An arginine projecting from a helix marked the binding site on the target, a DinB family protein from Mucilaginibacter. Beside it lay loops offering charged side chains and exposed backbone. A 72-residue minibinder was varied against this surface. All structures and binding outcomes described here were computed, not measured.

Target sequence: MEFLLDIAKHTRLNFINLMDGLTIEQLNVIPQGFNNNIAWNFNHIVAAQQILCYVRGHVDTRIPLDKITKYQRGTSPDEFISEEELAYYKEQAFTLLETLKADVDAGIFNNYEAVTTMFGVTLNNVNDAIAYFVTHDNLHFGYALSLRRAVLAEAEQLESQNTINNN

Starting binder: MPELTPNERRFLASQDGDALERFVERIVIEARERGLSLEDALDEARQRLENQGVSVAVAAVLISRVKAKLSQ

Co-folded model of the target and the binder:
């Protein structure tokens, strides 16, 4: 558990570093060929941790459920994600890792409801859920890297058009 | 009365929505074991969901489903 949560912490730090070079407007861009944006993917990994561990564990979530369902699997951004909202998830991303560690140590996940993921693996307990969400975090980080490349390419294209039109 | 948003509809149709429904069922069963009537147990579960930030629309659906299940 300790090592997996350390991986999750560094994945989330790297995800934040990925975002630091972009404006909030760019973090909300859905480039051609994509279904969501970088800010959505970050908030999604925070939401997924709560679903996989707490909703499946039959215990109260550690953030309001509406903040979780807003970014669940299968959603897409239907409204602008503000700097304030993103900042909330950035803070919770790390606080919730510490909270999860404490909750596992307290033994609150005794009623974990097994689930077979879309990946095909079955999660039978919270330790399985932790291993899974750590891999899931990295999947979304990789997707966000692709989004960032597309967003930056789109920004360069707009700059070229503006230079041409102003000339 | 409030309509479900598309995201709420998607959640309630998912395996995770099913898990939340079973959690609500368990809350209600535990309240019944404490001596509450079914109606009072459902009200307690509704209040708990709303205090956790569940919308009125989602809570109403979950409570209705659990009520129907436990009335059999």
């Amino acid at each position: 558990m300790e090592f997996l949560l350390d991986i999750a912490k560094h994945t989330r730090l790297n995800f934040i570093n990925l975002m630091d070079g972009l404006t909030i407007e760019q973090l909300n861009v859905i480039p051609q060929g994509f279904n969501n944006n970088i800010a959505w993917n970050f908030n999604h990994i925070v939401a997924a941790q709560q679903i996989l561990c707490y909703v499946r564990g039959h215990v109260d979530t550690r953030i309001p459920l509406d903040k979780i369902t807003k970014y669940q699997r299968g959603t897409s951004p239907d409204e602008f994600i503000s700097e304030e909202e993103l900042a909330y998830y950035k803070e919770q991303a790390f606080t919730l890792l510490e909270t999860l560690k404490a909750d596992v140590d307290a033994g609150i996940f005794n009623n974990y409801e097994a689930v077979t993921t879309m990946f095909g693996v079955t999660l039978n307990n919270v330790n399985d859920a932790i291993a899974y969400f750590v891999t899931h975090d990295n999947l979304h980080f990789g997707y966000a890297l692709s989004l960032r490349r597309a967003v930056l390419a789109e920004a360069e294209q707009l700059e070229s058009q503006n230079t041409i039109n102003n000339n | 009365m409030p309509e479900l948003t598309p995201n709420e509809r998607r959640f309630l149709a998912s395996q995770d929505g099913d898990a939340l429904e079973r959690f609500v069922e368990r809350i209600v069963i535990e309240a019944r074991e404490r001596g509450l009537s079914l109606e009072d147990a459902l009200d307690e579960a509704r209040q708990r969901l709303e205090n956790q930030g569940v919308s009125v629309a989602v809570a109403a659906v979950l409570i209705s489903r659990v009520k129907a299940k436990l009335s059999q």

That arginine, target Arg56, faced the binder's second helix, while the first helix met the target loop from Gln72 to Thr75 and the third met target Asp60 and Leu65. Each trial changed the template, meaning the best binder so far, and was compared with it.

## Trial 1: Phe11Leu

Phe11, in the binder's first helix, rested against target Thr69 and Gln72. With leucine, predicted binding was weaker, and the template stood. Leucine touched the same residues, but binder Asn7 switched hydrogen-bond partners and binder Asp16 and Gln52 lost packing, suggesting a shift in how the binder sat.

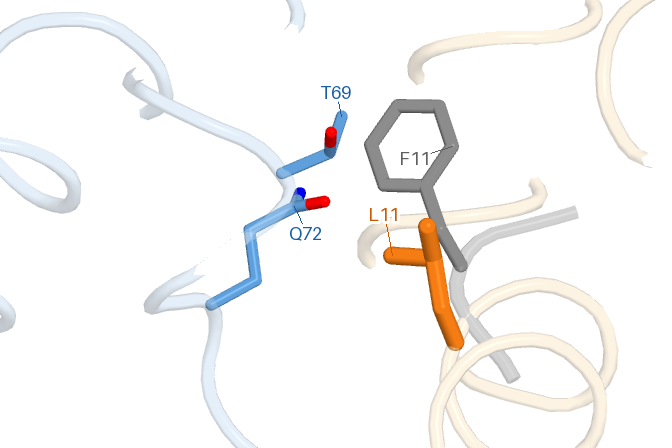
Phe11Leu beside target Thr69 and Gln72, with the old side chain gray, the new one orange and target residues blue. The close-ups each come from a single predicted structure, whose polar contacts are dashed; a bond that most other predictions lack is treated as absent in the text.

## Trial 2: Ala19Leu/Phe23Tyr/Gln52Gly

Binder Ala19 touched target Arg56, binder Phe23 covered target His58 to Asp60, and binder Gln52 met target Asp60 and Leu65. Together the changes were expected to hurt greatly, and they were dropped. The variant could not be placed reliably, and no single change could be blamed.

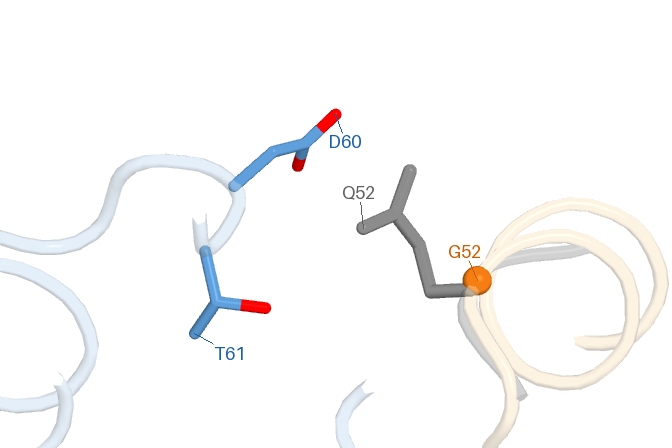
Gln52Gly, overlaid on the template's pose, with target Asp60 and Thr61.

## Trial 3: Gln15Glu

Gln15, in the binder's second helix, made a backbone hydrogen bond to target Arg56. Predicted binding was stronger with glutamate, which entered the template. The bond persisted, and binder Arg26 gained one to the backbone of target His58. A negative charge near target Arg56 probably helped, although no new salt bridge appeared.

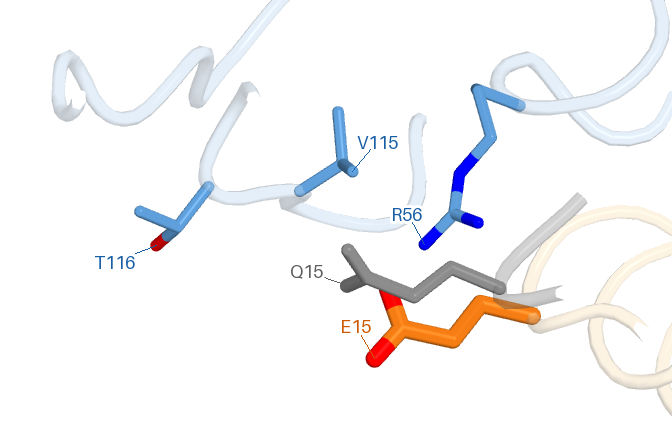
Gln15Glu with target Arg56, Val115 and Thr116.

## Trial 4: Phe23Lys

The ring of Phe23, also in the binder's second helix, lay against target His58 and Val59. Lysine made predicted binding much weaker and was discarded. No dependable complex emerged; a flexible, charged chain was probably a poor substitute for a flat, nonpolar face.

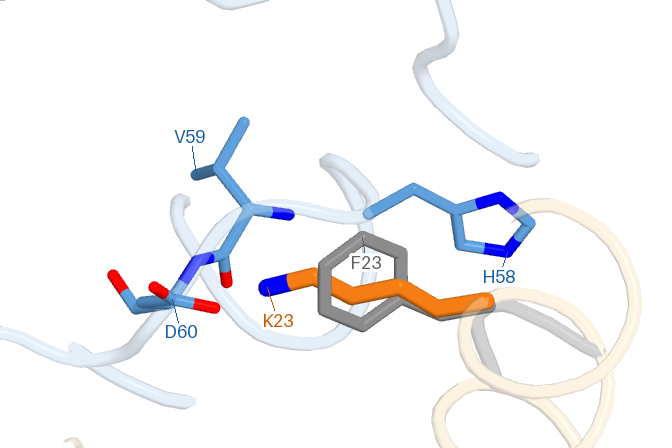
Phe23Lys, overlaid on the template's pose, with target His58, Val59 and Asp60.

## Trial 5: Gly53Leu

Gly53, in a binder loop, only grazed target Pro64 and Leu65. Predicted binding fell sharply with leucine, so glycine stayed. The variant's placement was uncertain. Leucine may have crowded the target or disfavored a turn that glycine adopts easily.

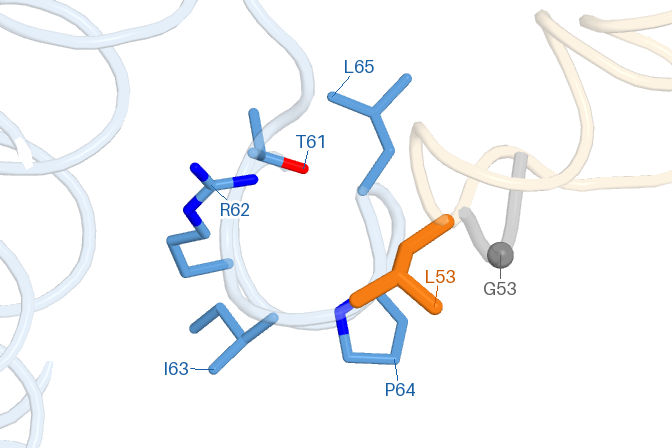
Gly53Leu, overlaid on the template's pose, with target Thr61 through Leu65.

## Trial 6: Phe11Trp/Asp16Asn/Gln52Tyr

Binder Phe11 contacted target Leu65, Thr69 and Gln72; binder Asp16 touched target Ile51 and paired with Arg56; binder Gln52 leaned on target Asp60. The combination gave far weaker predicted binding and was set aside. Without a reliable complex, added bulk and lost charge were both possible causes.

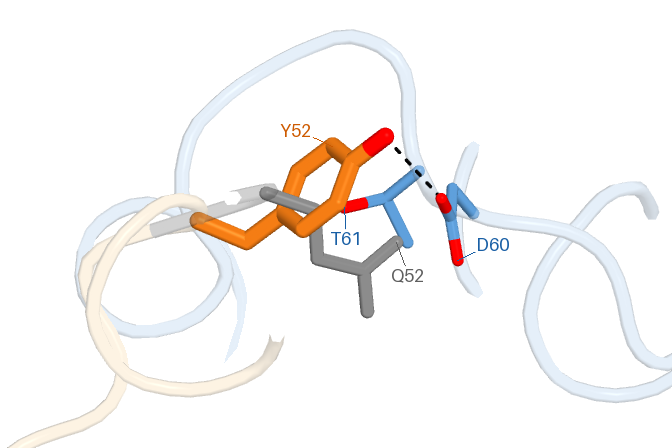
Gln52Tyr with target Asp60 and Thr61.

## Trial 7: Arg26His

From the binder's second helix, Arg26 reached target Asn111 and hydrogen-bonded to the backbone of target His58. Histidine was expected to hurt and was not adopted. It merely brushed His58, so it may have given up arginine's contacts with too little in return.

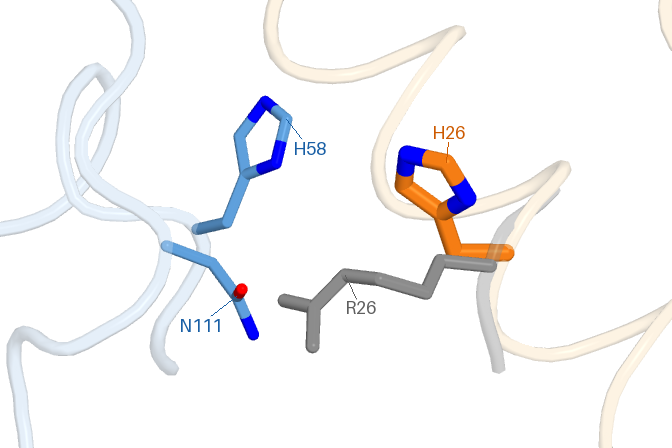
Arg26His with target His58 and Asn111.

## Trial 8: Asp16Trp

Asp16, in the binder's second helix, touched target Ile51 and formed a salt bridge with target Arg56. Tryptophan weakened predicted binding, leaving the template unchanged. Its ring spread across target His44, Ala47, Ala48, Ile51, Tyr71 and Gln72. That broader contact apparently did not offset the lost charge and the rearranged contacts along the binder's first helix.

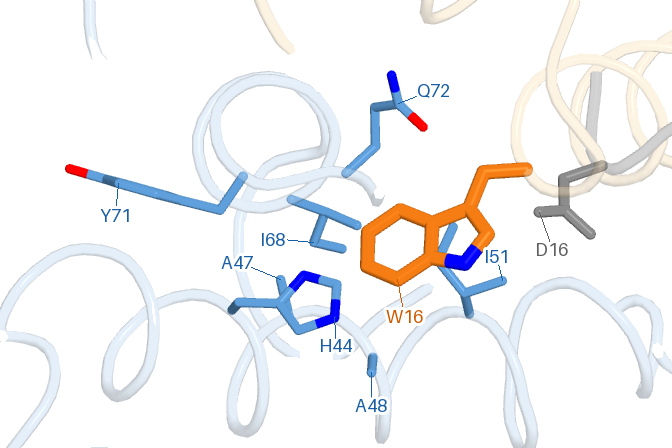
Asp16Trp with target His44, Ala47, Ala48, Ile51, Ile68, Tyr71 and Gln72.

## Trial 9: Arg10Glu

Arg10, in the binder's first helix, lay along target Gln72, Gly74 and Thr75, hydrogen-bonding to the Gly74 backbone. Predicted binding was far weaker after the charge reversal, and arginine remained. No trustworthy arrangement was found. Glutamate cannot donate a side-chain hydrogen bond, which may have suited the loop's carbonyls poorly.

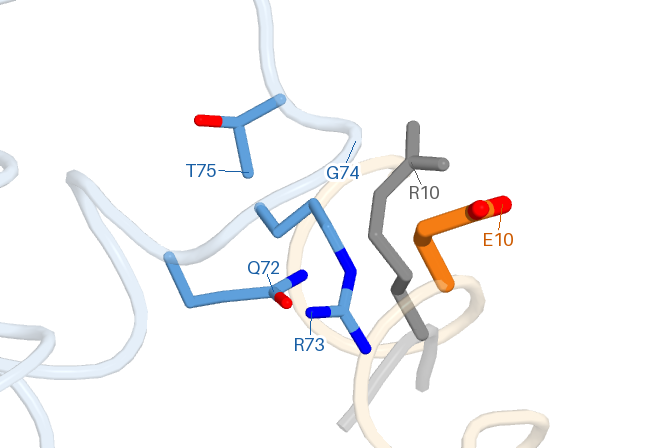
Arg10Glu with target Gln72, Arg73, Gly74 and Thr75.

## Trial 10: Asn7Asp/Asp16Glu/Arg26Phe

Binder Asn7 made a backbone hydrogen bond to target Gln72, binder Asp16 engaged target Ile51 and Arg56, and binder Arg26 met target His58 and Asn111. These changes were expected to hurt severely, and none was retained. The complex was too uncertain for contacts to explain why.

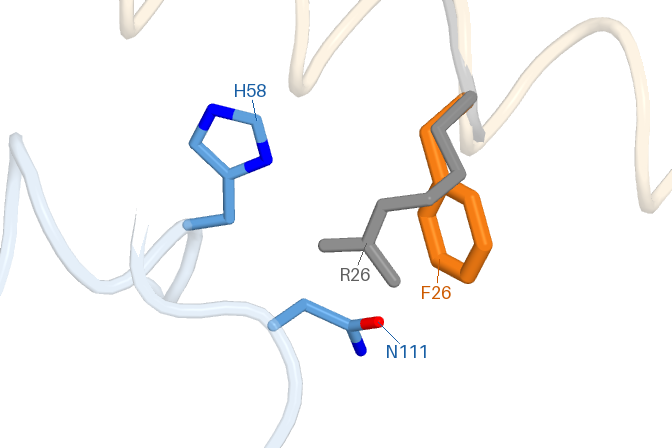
Arg26Phe, overlaid on the template's pose, with target His58 and Asn111.

## Trial 11: Gln52Leu

Gln52, in the binder's third helix, sat against target Asp60. Leucine gave much weaker predicted binding and was rejected. It still touched Asp60 and added a main-chain hydrogen bond with target Leu65, but binder Arg10, Phe11 and Ala19 lost contacts. Covering a carboxylate with a nonpolar group was plausibly costly.

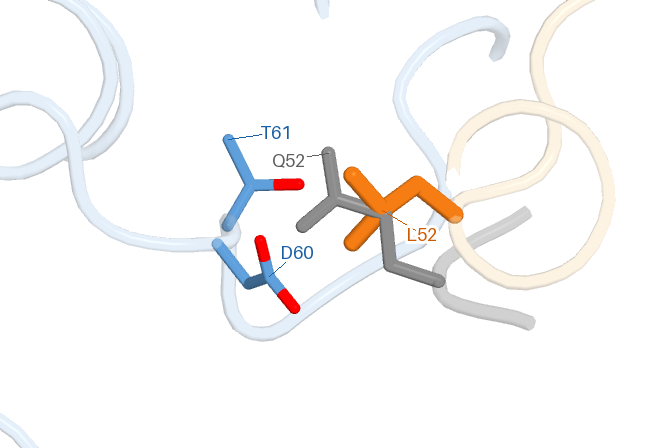
Gln52Leu with target Asp60 and Thr61.

## Trial 12: Gln52Asn

The same binder glutamine beside target Asp60 was shortened to asparagine. This change was expected to help and joined the template. Asn52 kept the contact and hydrogen-bonded to the backbone of target Thr61, suggesting that the shorter chain positioned its amide better against this polar loop.

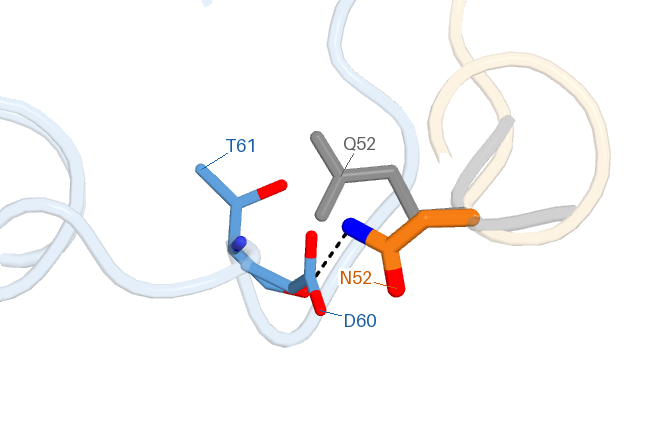
Gln52Asn with target Asp60 and Thr61.

## Trial 13: Phe11Tyr

Binder Phe11, nestled against target Leu65, Thr69 and Gln72, received a hydroxyl group. Predicted binding became far weaker, and phenylalanine was kept. The new contacts could not be established, but a hydroxyl at the tip of a rigid ring may have lacked room or a partner.

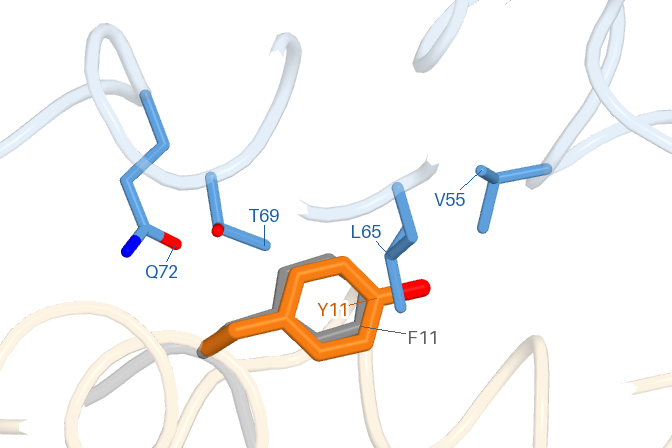
Phe11Tyr, overlaid on the template's pose, with target Val55, Leu65, Thr69 and Gln72.

## Trial 14: Arg10Lys/Phe11Ile/Ala19Ser

Binder Arg10 touched target Gln72 and Thr75, binder Phe11 met target Leu65, Thr69 and Gln72, and binder Ala19 abutted target Arg56. A large loss of predicted binding ruled the set out. Although the changes were fairly conservative, no credible placement resulted, and the cause remained unresolved.

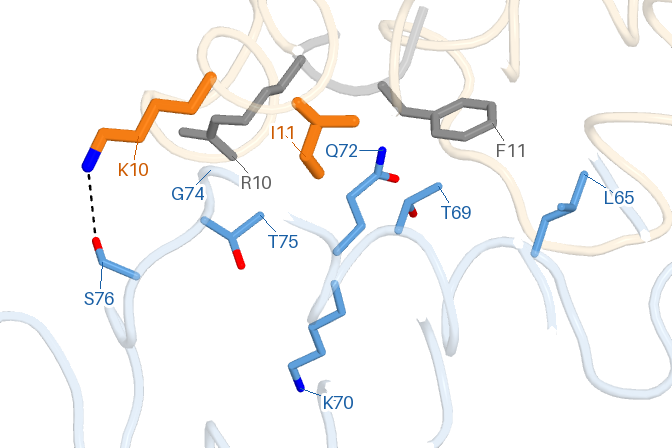
Arg10Lys/Phe11Ile with target Leu65, Thr69, Lys70, Gln72 and Gly74 through Ser76.

## Trial 15: Val54Ala

Val54, in the loop after the binder's third helix, contacted target Leu65. Alanine strengthened predicted binding and was carried forward. It still touched Leu65, which also gained contact with binder Leu20 and a main-chain hydrogen bond with binder Asn52, while parting from binder Phe11. The smaller side chain may have let the backbones approach more closely.

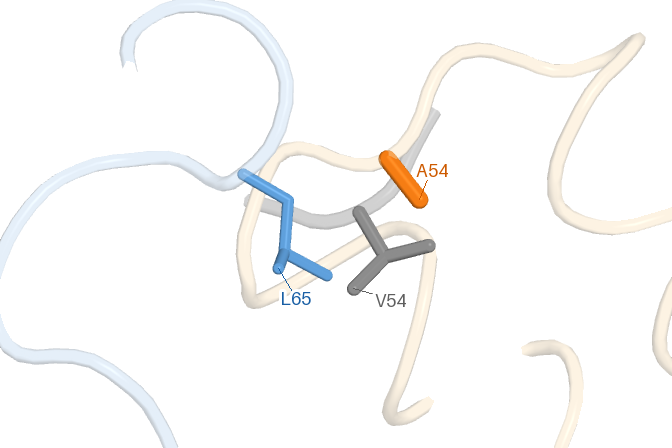
Val54Ala with target Leu65.

## Trial 16: Arg48Phe

Arg48, in the binder's third helix, formed a salt bridge with target Asp60. Phenylalanine was expected to hurt substantially, so the template held. The ring touched Asp60, and binder Asn52 lost its contacts with target Asp60 and Thr61. Depriving the carboxylate of its positive partner was the likely cost.

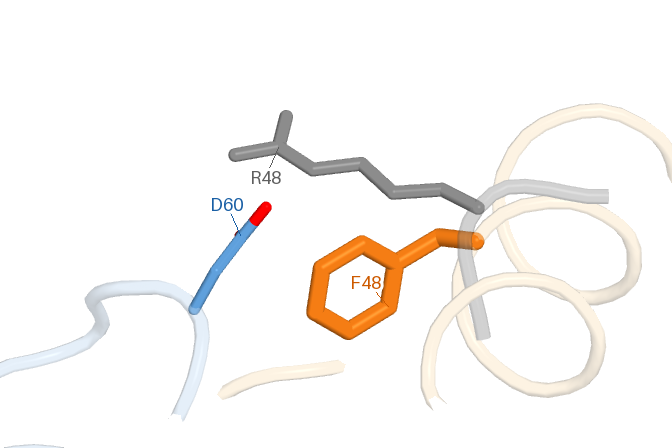
Arg48Phe with target Asp60.

## Trial 17: Arg10Ser/Phe11Ser/Arg26Ser

Binder Arg10 engaged target Gly74 and Thr75, binder Phe11 rested on target Thr69 and Gln72, and binder Arg26 reached target His58 and Asn111. Predicted binding was stronger, and the variant became the template.

Binder Ser10 preserved the hydrogen bond to the target Gly74 backbone, Ser11 bonded to target Gln72 and the Thr69 backbone, and Ser26 touched target His58. Binder Asn7 and Ser14 gained bonds to the backbones of target Ser76 and Arg73, respectively, although binder Asp16 lost its salt bridge. Small polar side chains may have let the first helix settle against the target loop, but no serine was tested alone.

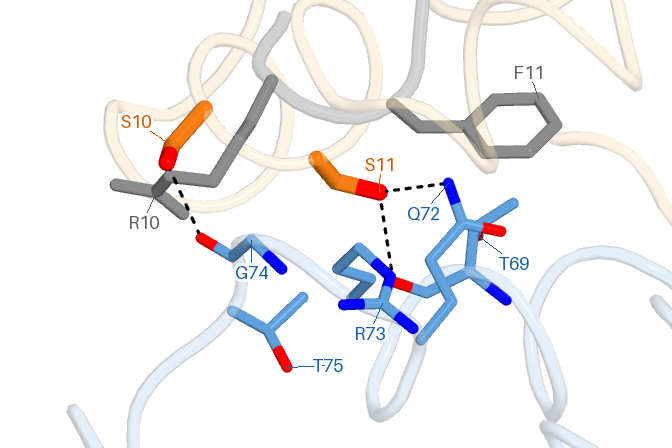
Arg10Ser/Phe11Ser with target Thr69 and Gln72 through Thr75.

## The resulting design

The best design carried Arg10Ser/Phe11Ser/Gln15Glu/Arg26Ser/Gln52Asn/Val54Ala. Its predicted binding was far stronger than that of the starting binder, and its interface was modelled with confidence.

Final binder: MPELTPNERSSLASEDGDALERFVESIVIEARERGLSLEDALDEARQRLENNGASVAVAAVLISRVKAKLSQ

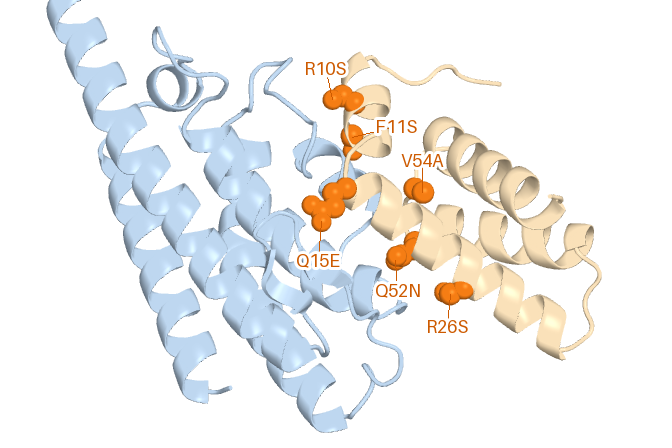
The final complex, with the target pale blue, the binder pale orange and side chains that differ from the start as orange spheres.

Around target Asp60 and Thr61, the predictions favored a positive charge at binder position 48 and a short amide at 52. Beside target Leu65 they favored small residues, binder Gly53 and Ala54, and over target Val55, His58 and Val59, the nonpolar ring of binder Phe23. Acidic side chains suited binder positions 15 and 16: in the final model, Glu15 paired with target Arg56 and Arg73, while Asp16 touched target Ile51 and bonded to the target Arg73 backbone. Along target Thr69 to Ser76, the preferred design used hydrogen bonds from binder Asn7, Ser10, Ser11 and Ser14, with the serines at 10, 11 and 26 supported only as a set.

The predictions argued against hydrophobic replacements at binder positions 48 and 52, bulk at 16 and 53, glutamate at 10, lysine at 23, histidine at 26, and leucine or tyrosine at 11. Overall, they favored matched charges and compact side chains able to reach the target's backbone over added hydrophobic surface.